Scientist: The target is ubiquitin-like protein 1: MLIKVKTLTGKEIELDIDPNDKVSRIKERVEEKEGIPPSQQRLIYAGKQMADDKNAESYHLEGGSVLHLVLALRGGSC

The starting design is a 73-residue minibinder: DDEGLSPEELFRRIKAEASRRLARRMRGLSPEKRREHRRAFRNFMETLRLLRAGGNREIMRILFREFLRLLAQ

Predicted structure:
């Protein structure tokens, strides 16, 4: 299924995912395109933060779903 | 163990501060840069509203920090 991950800059990252894919896999796909480590990614769907160990299907994702990417950047160390 | 801020009160405070910071940043920017910042603010507000509805106060604060970092660049 095709989903979109939307960023604050307005960029939409289109991903082709399997319903059985884990959220951690989706974050890896985002890393491939944007270079952002999964540990800094927070994916939001329907007002809920998505847990890495759950499947896309458990959040009821479908073709055309829009996820929001929030970056949890570390303060004070770099 | 927050200071009693509801998600609605936190939303209001973040919205007001983000708007103020955006207005300051917009001074002297090119039309292209101003469009970029307005788009970022629109996307920020969309996500902030979703987080308010979900009661995710910690993520609302994280999102706000991300927005401020984007404005500083």
């Amino acid at each position: 299924m095709l989903i979109k991950v939307k960023t604050l800059t307005g960029k939409e990252i289109e991903l082709d995912i399997d319903p059985n894919d884990k959220v951690s896999r989706i974050k890896e796909r985002v890393e491939e395109k944007e270079g952002i480590p999964p540990s800094q990614q927070r994916l939001i769907y329907a007002g809920k933060q998505m847990a890495d160990d759950k499947n896309a299907e458990s959040y009821h994702l479908e073709g055309g779903s829009v996820l929001h990417l929030v970056l949890a950047l570390r303060g004070g160390s770099c | 163990d927050d200071e009693g801020l509801s998600p609605e009160e936190l939303f209001r405070r973040i919205k007001a501060e983000a708007s103020r910071r955006l207005a300051r940043r917009m001074r002297g920017l090119s039309p292209e840069k101003r469009r970029e910042h307005r788009r970022a603010f629109r996307n920020f507000m969309e996500t902030l509203r979703l987080l308010r509805a979900g009661g995710n106060r910690e993520i609302m604060r994280i999102l706000f920090r991300e927005f401020l970092r984007l404005l500083a660049q």

How does it sit?

Colleague: Every structure and outcome here is computed, not measured. Binder helices 2 and 3 lie across the target's sheet, with L51, I59 and L63 covering a hydrophobic patch formed by target L8, I44 and V70. Around that patch, binder E46 pairs with target K6, while binder R39, N43, N56 and E66 hydrogen-bond to the target's backbone.

Scientist: The first round makes N43D and L50Y in helix 2. N43 hydrogen-bonds to target K6 and the L8 backbone, and L50 rests on target H68. Does the variant gain or lose affinity?

Colleague: It is predicted to lose heavily, so the starting design remains the current lead. No reliable pose emerges. Aspartate cannot donate hydrogen bonds as asparagine does, and tyrosine may crowd target H68, but either cause is conjecture.

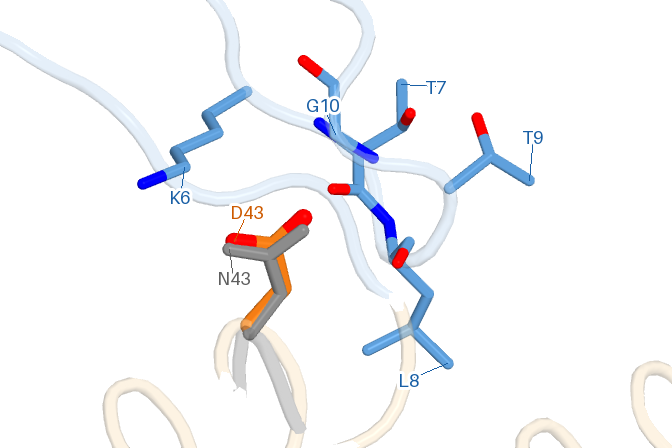
N43D laid onto the earlier pose near target K6 and L8, with the old side chain gray, the new orange and target residues blue. Throughout, dashed lines are the polar contacts of just the one model drawn; the text goes by what most predictions agree on, which may be fewer bonds.

Scientist: L51 touches target I44, while F67 in helix 3 only grazes target L8. What do L51V and F67E do to affinity?

Colleague: They lower predicted affinity and are dropped. Both contacts persist, and binder I59 also reaches target I44, so contacts don't explain the loss. Placing a charge near the hydrophobic patch may be costly.

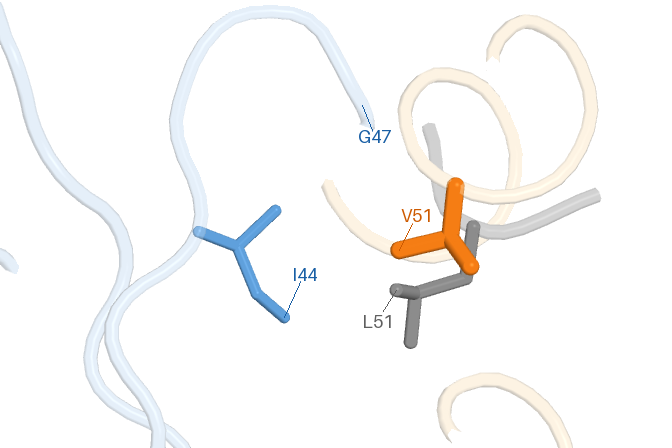
L51V beside target I44 and G47.

Scientist: Next come N43Y, at that hydrogen-bonding asparagine, and E66W. E66 lies against target L8 and L71 and bonds to the L71 backbone. Where does this stand against the current lead?

Colleague: Far behind in predicted binding, with no dependable pose. Two bulky rings probably fit poorly where smaller polar groups meet the target's backbone.

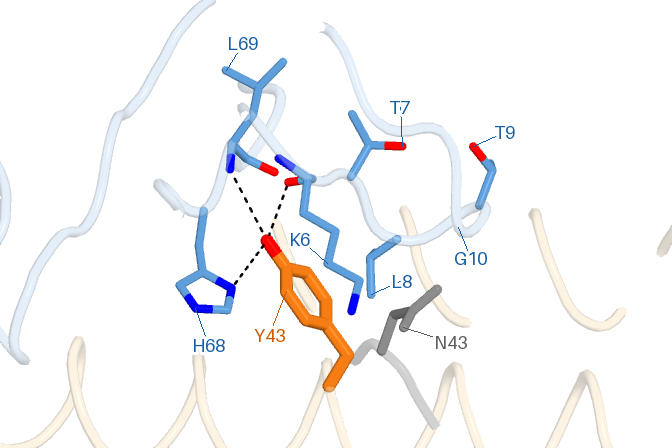
N43Y near target K6, L8 and H68.

Scientist: Now take R39K, L63I and E66V. R39 bonds to the target's T9 backbone, L63 covers target L8 and V70, and E66 holds target L71. Is affinity gained or lost?

Colleague: Much is lost in the prediction, and the binder's placement becomes uncertain. Valine cannot keep E66's side-chain hydrogen bond, although the other changes may contribute.

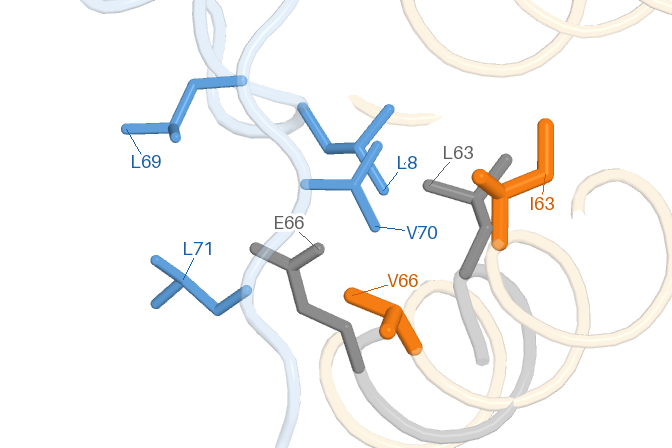
E66V and L63I near target L8, V70 and L71.

Scientist: What do N43Q and R69L do? N43 bonds to target K6 and L8, and R69 leans on target L73.

Colleague: Nothing meaningful; predicted affinity holds steady, and the current lead stays. Q43 loses the hydrogen bonds but rests on target L8 and G10, while binder L69 still meets target L73. Packing may compensate for the lost bonds.

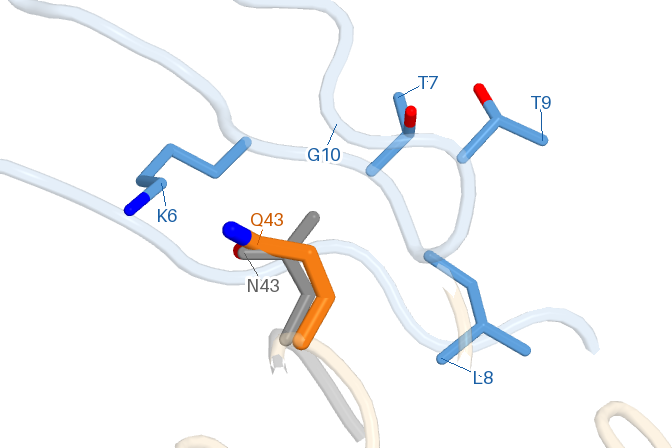
N43Q beside target K6, L8 and G10.

Scientist: E46Y replaces the salt-bridge partner of target K6, and R69G removes the side chain on target L73. Where does that variant stand?

Colleague: Level with the current lead in modelled binding, so it isn't kept. Y46 settles against target H68, perhaps offsetting the lost bridge. G69 makes no lasting contact, suggesting that this position is forgiving.

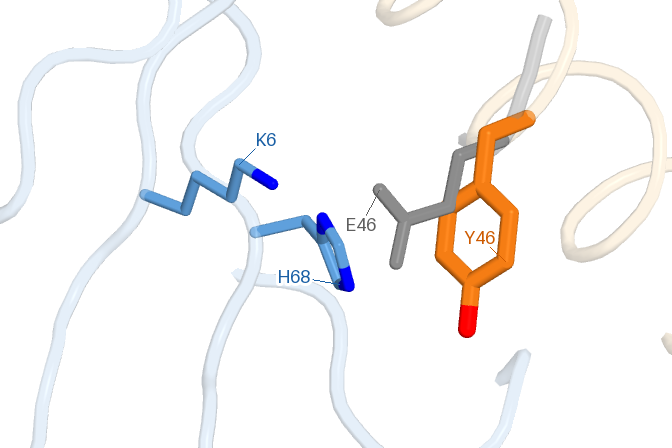
E46Y near target K6 and H68.

Scientist: This round combines F44I, G54K and I59F. Binder F44 and G54 just brush target L8 and G47, respectively, and I59 sits on target V70. Gain or loss?

Colleague: A large predicted loss, without a trustworthy pose. Phenylalanine may be too bulky at 59, or lysine may not fit where glycine does; the effects can't be separated.

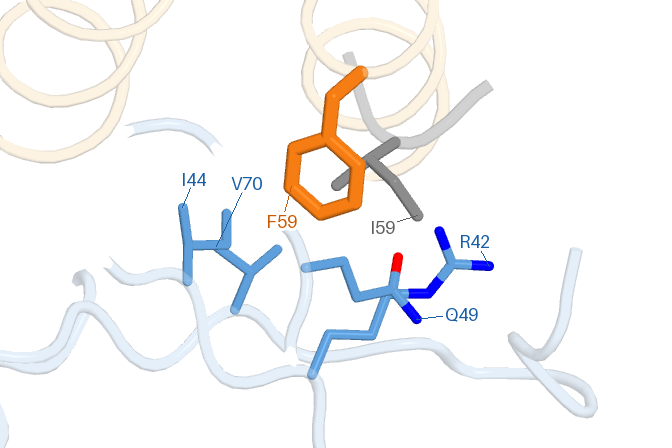
I59F among target R42, I44, Q49 and V70.

Scientist: What happens to affinity with I59V and R69M, at the residues touching target V70 and L73?

Colleague: It rises in the prediction, and this becomes the current lead. V59 keeps target V70 and adds Q49, while M69 stays on target L73. The smaller valine may let helix 3 settle better, though methionine could share the credit.

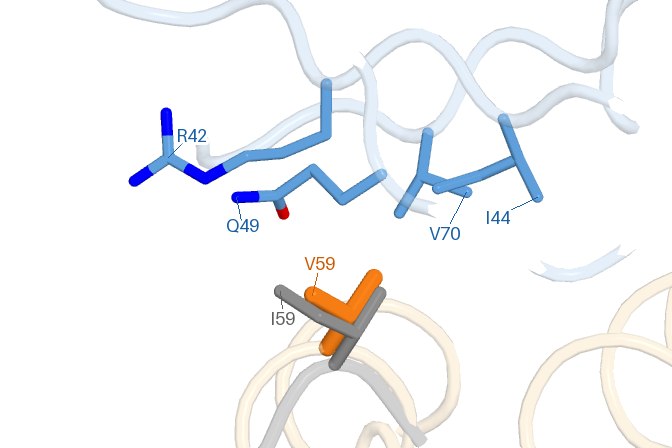
I59V among target R42, I44, Q49 and V70.

Scientist: Then come N56E, L63A and L70I. N56, in the loop between the two helices, bonds to the target's G47 backbone. L63 now touches target V70, and L70 target L8. How does this compare?

Colleague: It is ahead in predicted binding, and all three changes carry forward. E56 lies along target K48 and Q49 and bonds to the Q49 backbone, while binder G54's backbone bonds to K48. A63 retains target V70, I70 touches target L8 and T9, and binder T47 gains contact with L8 as F67 loses it. Glutamate's reach and negative charge plausibly suit this lysine-bearing loop.

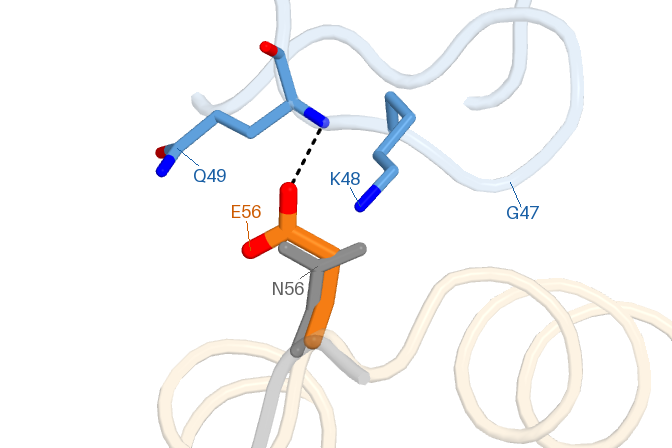
N56E beside target G47, K48 and Q49.

Scientist: Consider L29V, N43T and V59M. L29 has no stable target contact, N43 bonds to the target's L8 backbone, and V59 touches target I44, Q49 and V70. Does affinity rise or fall?

Colleague: Neither, by the prediction, so the current lead stands. V29 remains out of contact, and T43 trades the bond for packing on target K6, L8 and G10. M59 adds target R42, but binder I62 leaves target V70. These exchanges may cancel out.

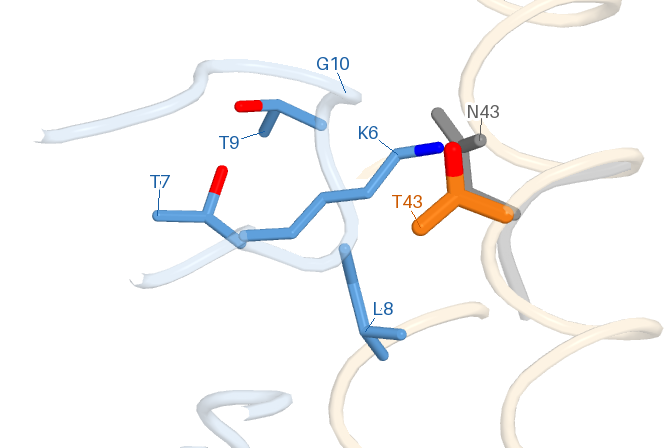
N43T beside target K6, L8 and G10.

Scientist: What do E46R, I62K and F67Y do? E46 pairs with target K6, I62 covers target V70 and A72, and F67 skims target L8.

Colleague: They sharply lower predicted affinity. R46 sits near target K6 and K62 near target R42, so repulsion between positive charges is a likely cause. Y67 still hardly reaches target L8, with which binder N43 loses its bond and F44 its packing.

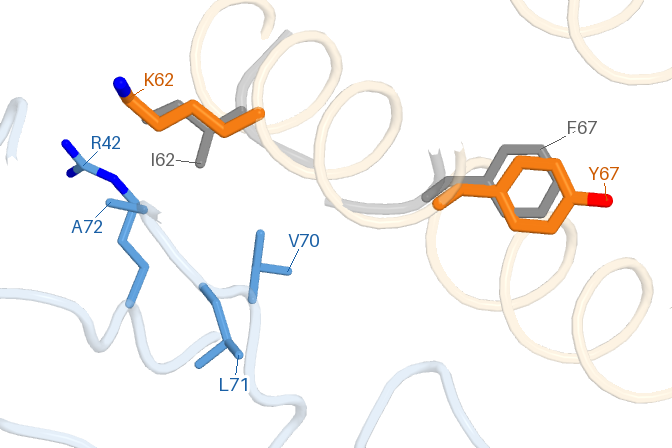
I62K and F67Y with target R42, V70 and A72.

Scientist: E56D shortens the residue along target K48 and Q49, and I62M alters the one on target V70 and A72. Where does this pair land?

Colleague: Behind the current lead in computed binding. D56 scarcely reaches target Q49, binder G54 loses its bond to target K48, and M62 keeps only target A72. Since aspartate preserves the charge, length may matter at 56.

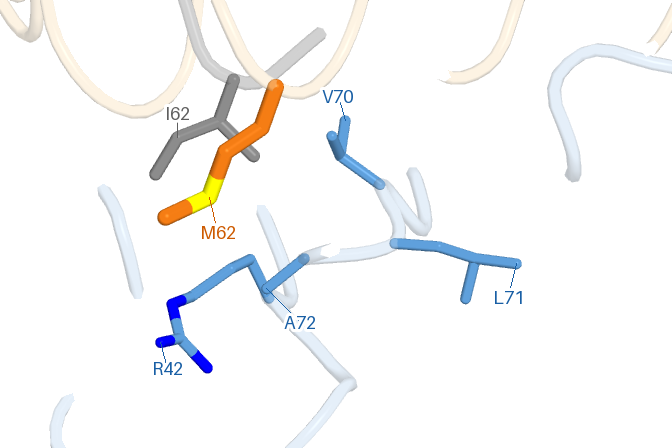
I62M near target R42, V70 and A72.

Scientist: Next are N43L, F44V and I62W. Binder N43 and F44 both meet target L8, and I62 spans target V70 and A72. Is that a gain or a loss?

Colleague: A large loss is predicted. L43 and V44 still touch target L8, but the hydrogen bond to its backbone is gone. W62 lies on target A72 and L73, away from V70, which may loosen coverage of the hydrophobic patch.

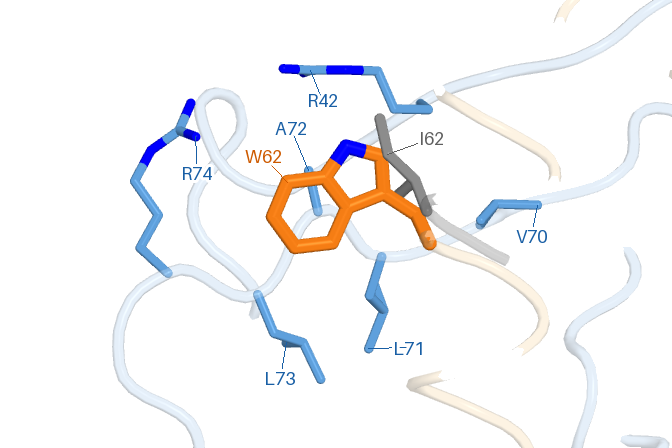
I62W near target V70, A72 and L73.

Scientist: G54's backbone bonds to target K48, and E66 to the target's L71 backbone. How do G54Q and E66V affect affinity?

Colleague: Modelled affinity falls steeply, and no convincing pose remains. Glycine may permit a backbone shape that glutamine resists, and valine lacks glutamate's hydrogen-bonding group. Either could be responsible.

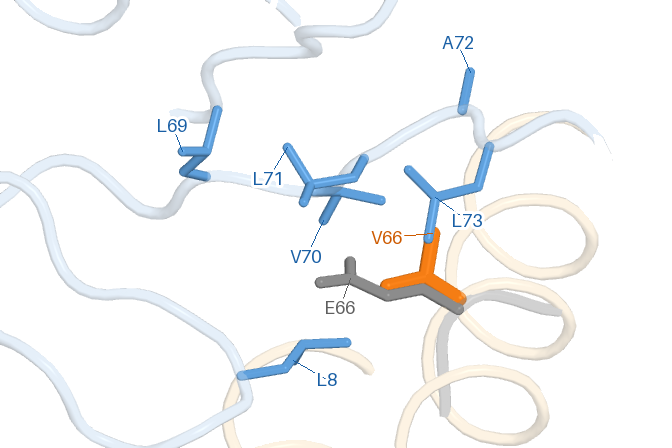
E66V laid onto the earlier pose near target L8, V70 and L71.

Scientist: Where does L51V with E56K stand? L51 rests on target I44, and E56 on target K48 and Q49.

Colleague: Far behind in predicted binding. V51 keeps target I44, but K56 disengages, possibly repelled by target K48. Binder T47, G54 and V59 also lose their respective links to target L8, K48 and V70.

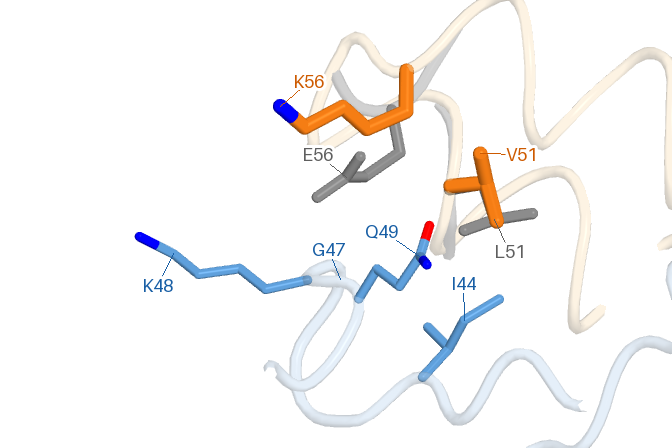
E56K and L51V near target I44, K48 and Q49.

Scientist: Binder T47 touches target L8, and M69 target L73. What do T47V and M69H do to affinity?

Colleague: They raise predicted affinity, and both are kept. V47 meets target L8 and H68, and H69 stays on target L73, although binder V59 slips off target V70. Swapping threonine's hydroxyl for a methyl probably suits the nonpolar surroundings, but histidine may contribute too.

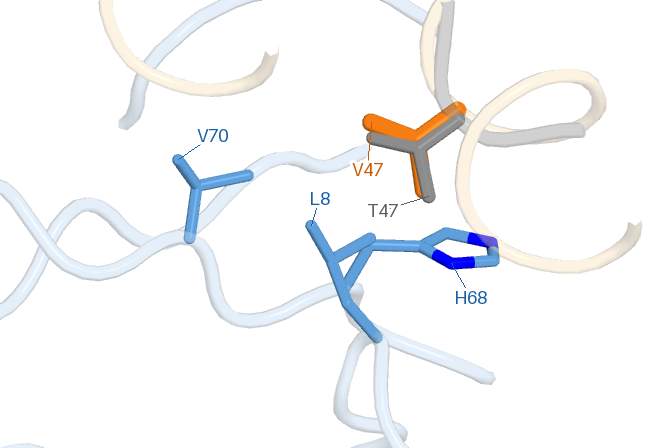
T47V near target L8, H68 and V70.

Scientist: Which design comes out best overall?

Colleague: That one, carrying T47V, N56E, I59V, L63A, R69H and L70I relative to the start: DDEGLSPEELFRRIKAEASRRLARRMRGLSPEKRREHRRAFRNFMEVLRLLRAGGEREVMRIAFREFLHILAQ

It is predicted to bind far better than the starting design, with a confidently modelled interface.

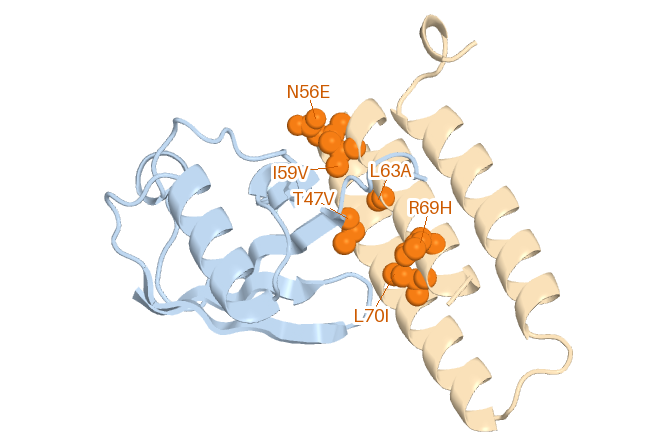
The final complex, with the target pale blue, the binder pale orange and side chains that differ from the start as orange spheres.

Scientist: So what does this target want from a binder?

Colleague: The predictions favor a hydrophobic center built mostly from aliphatic side chains. Binder F44, V47 and I70 surround target L8, V47 and L50 meet target H68, L51 covers target I44, and A63 and I62 sit on target V70 and A72. Valine suits binder position 59, beside target Q49.

Around that center, they favor polar anchors: E66 at the target's L71 backbone, E56 at its K48 and Q49, and G54 offering its backbone to K48. Binder N43 bonds to target L8 and E46 to target K6, though variants with glutamine or threonine at 43, or tyrosine at 46, hold level. Binder position 69 accepts varied side chains.

They disfavor positive charges at binder 46, 56 and 62, which face target K6, K48 and R42, and large rings at binder 43, 59 and 62. Variants that shorten L51 or E56, or replace G54 or E66, also fall behind. Because every round combines changes, each preference is an inference from the pattern.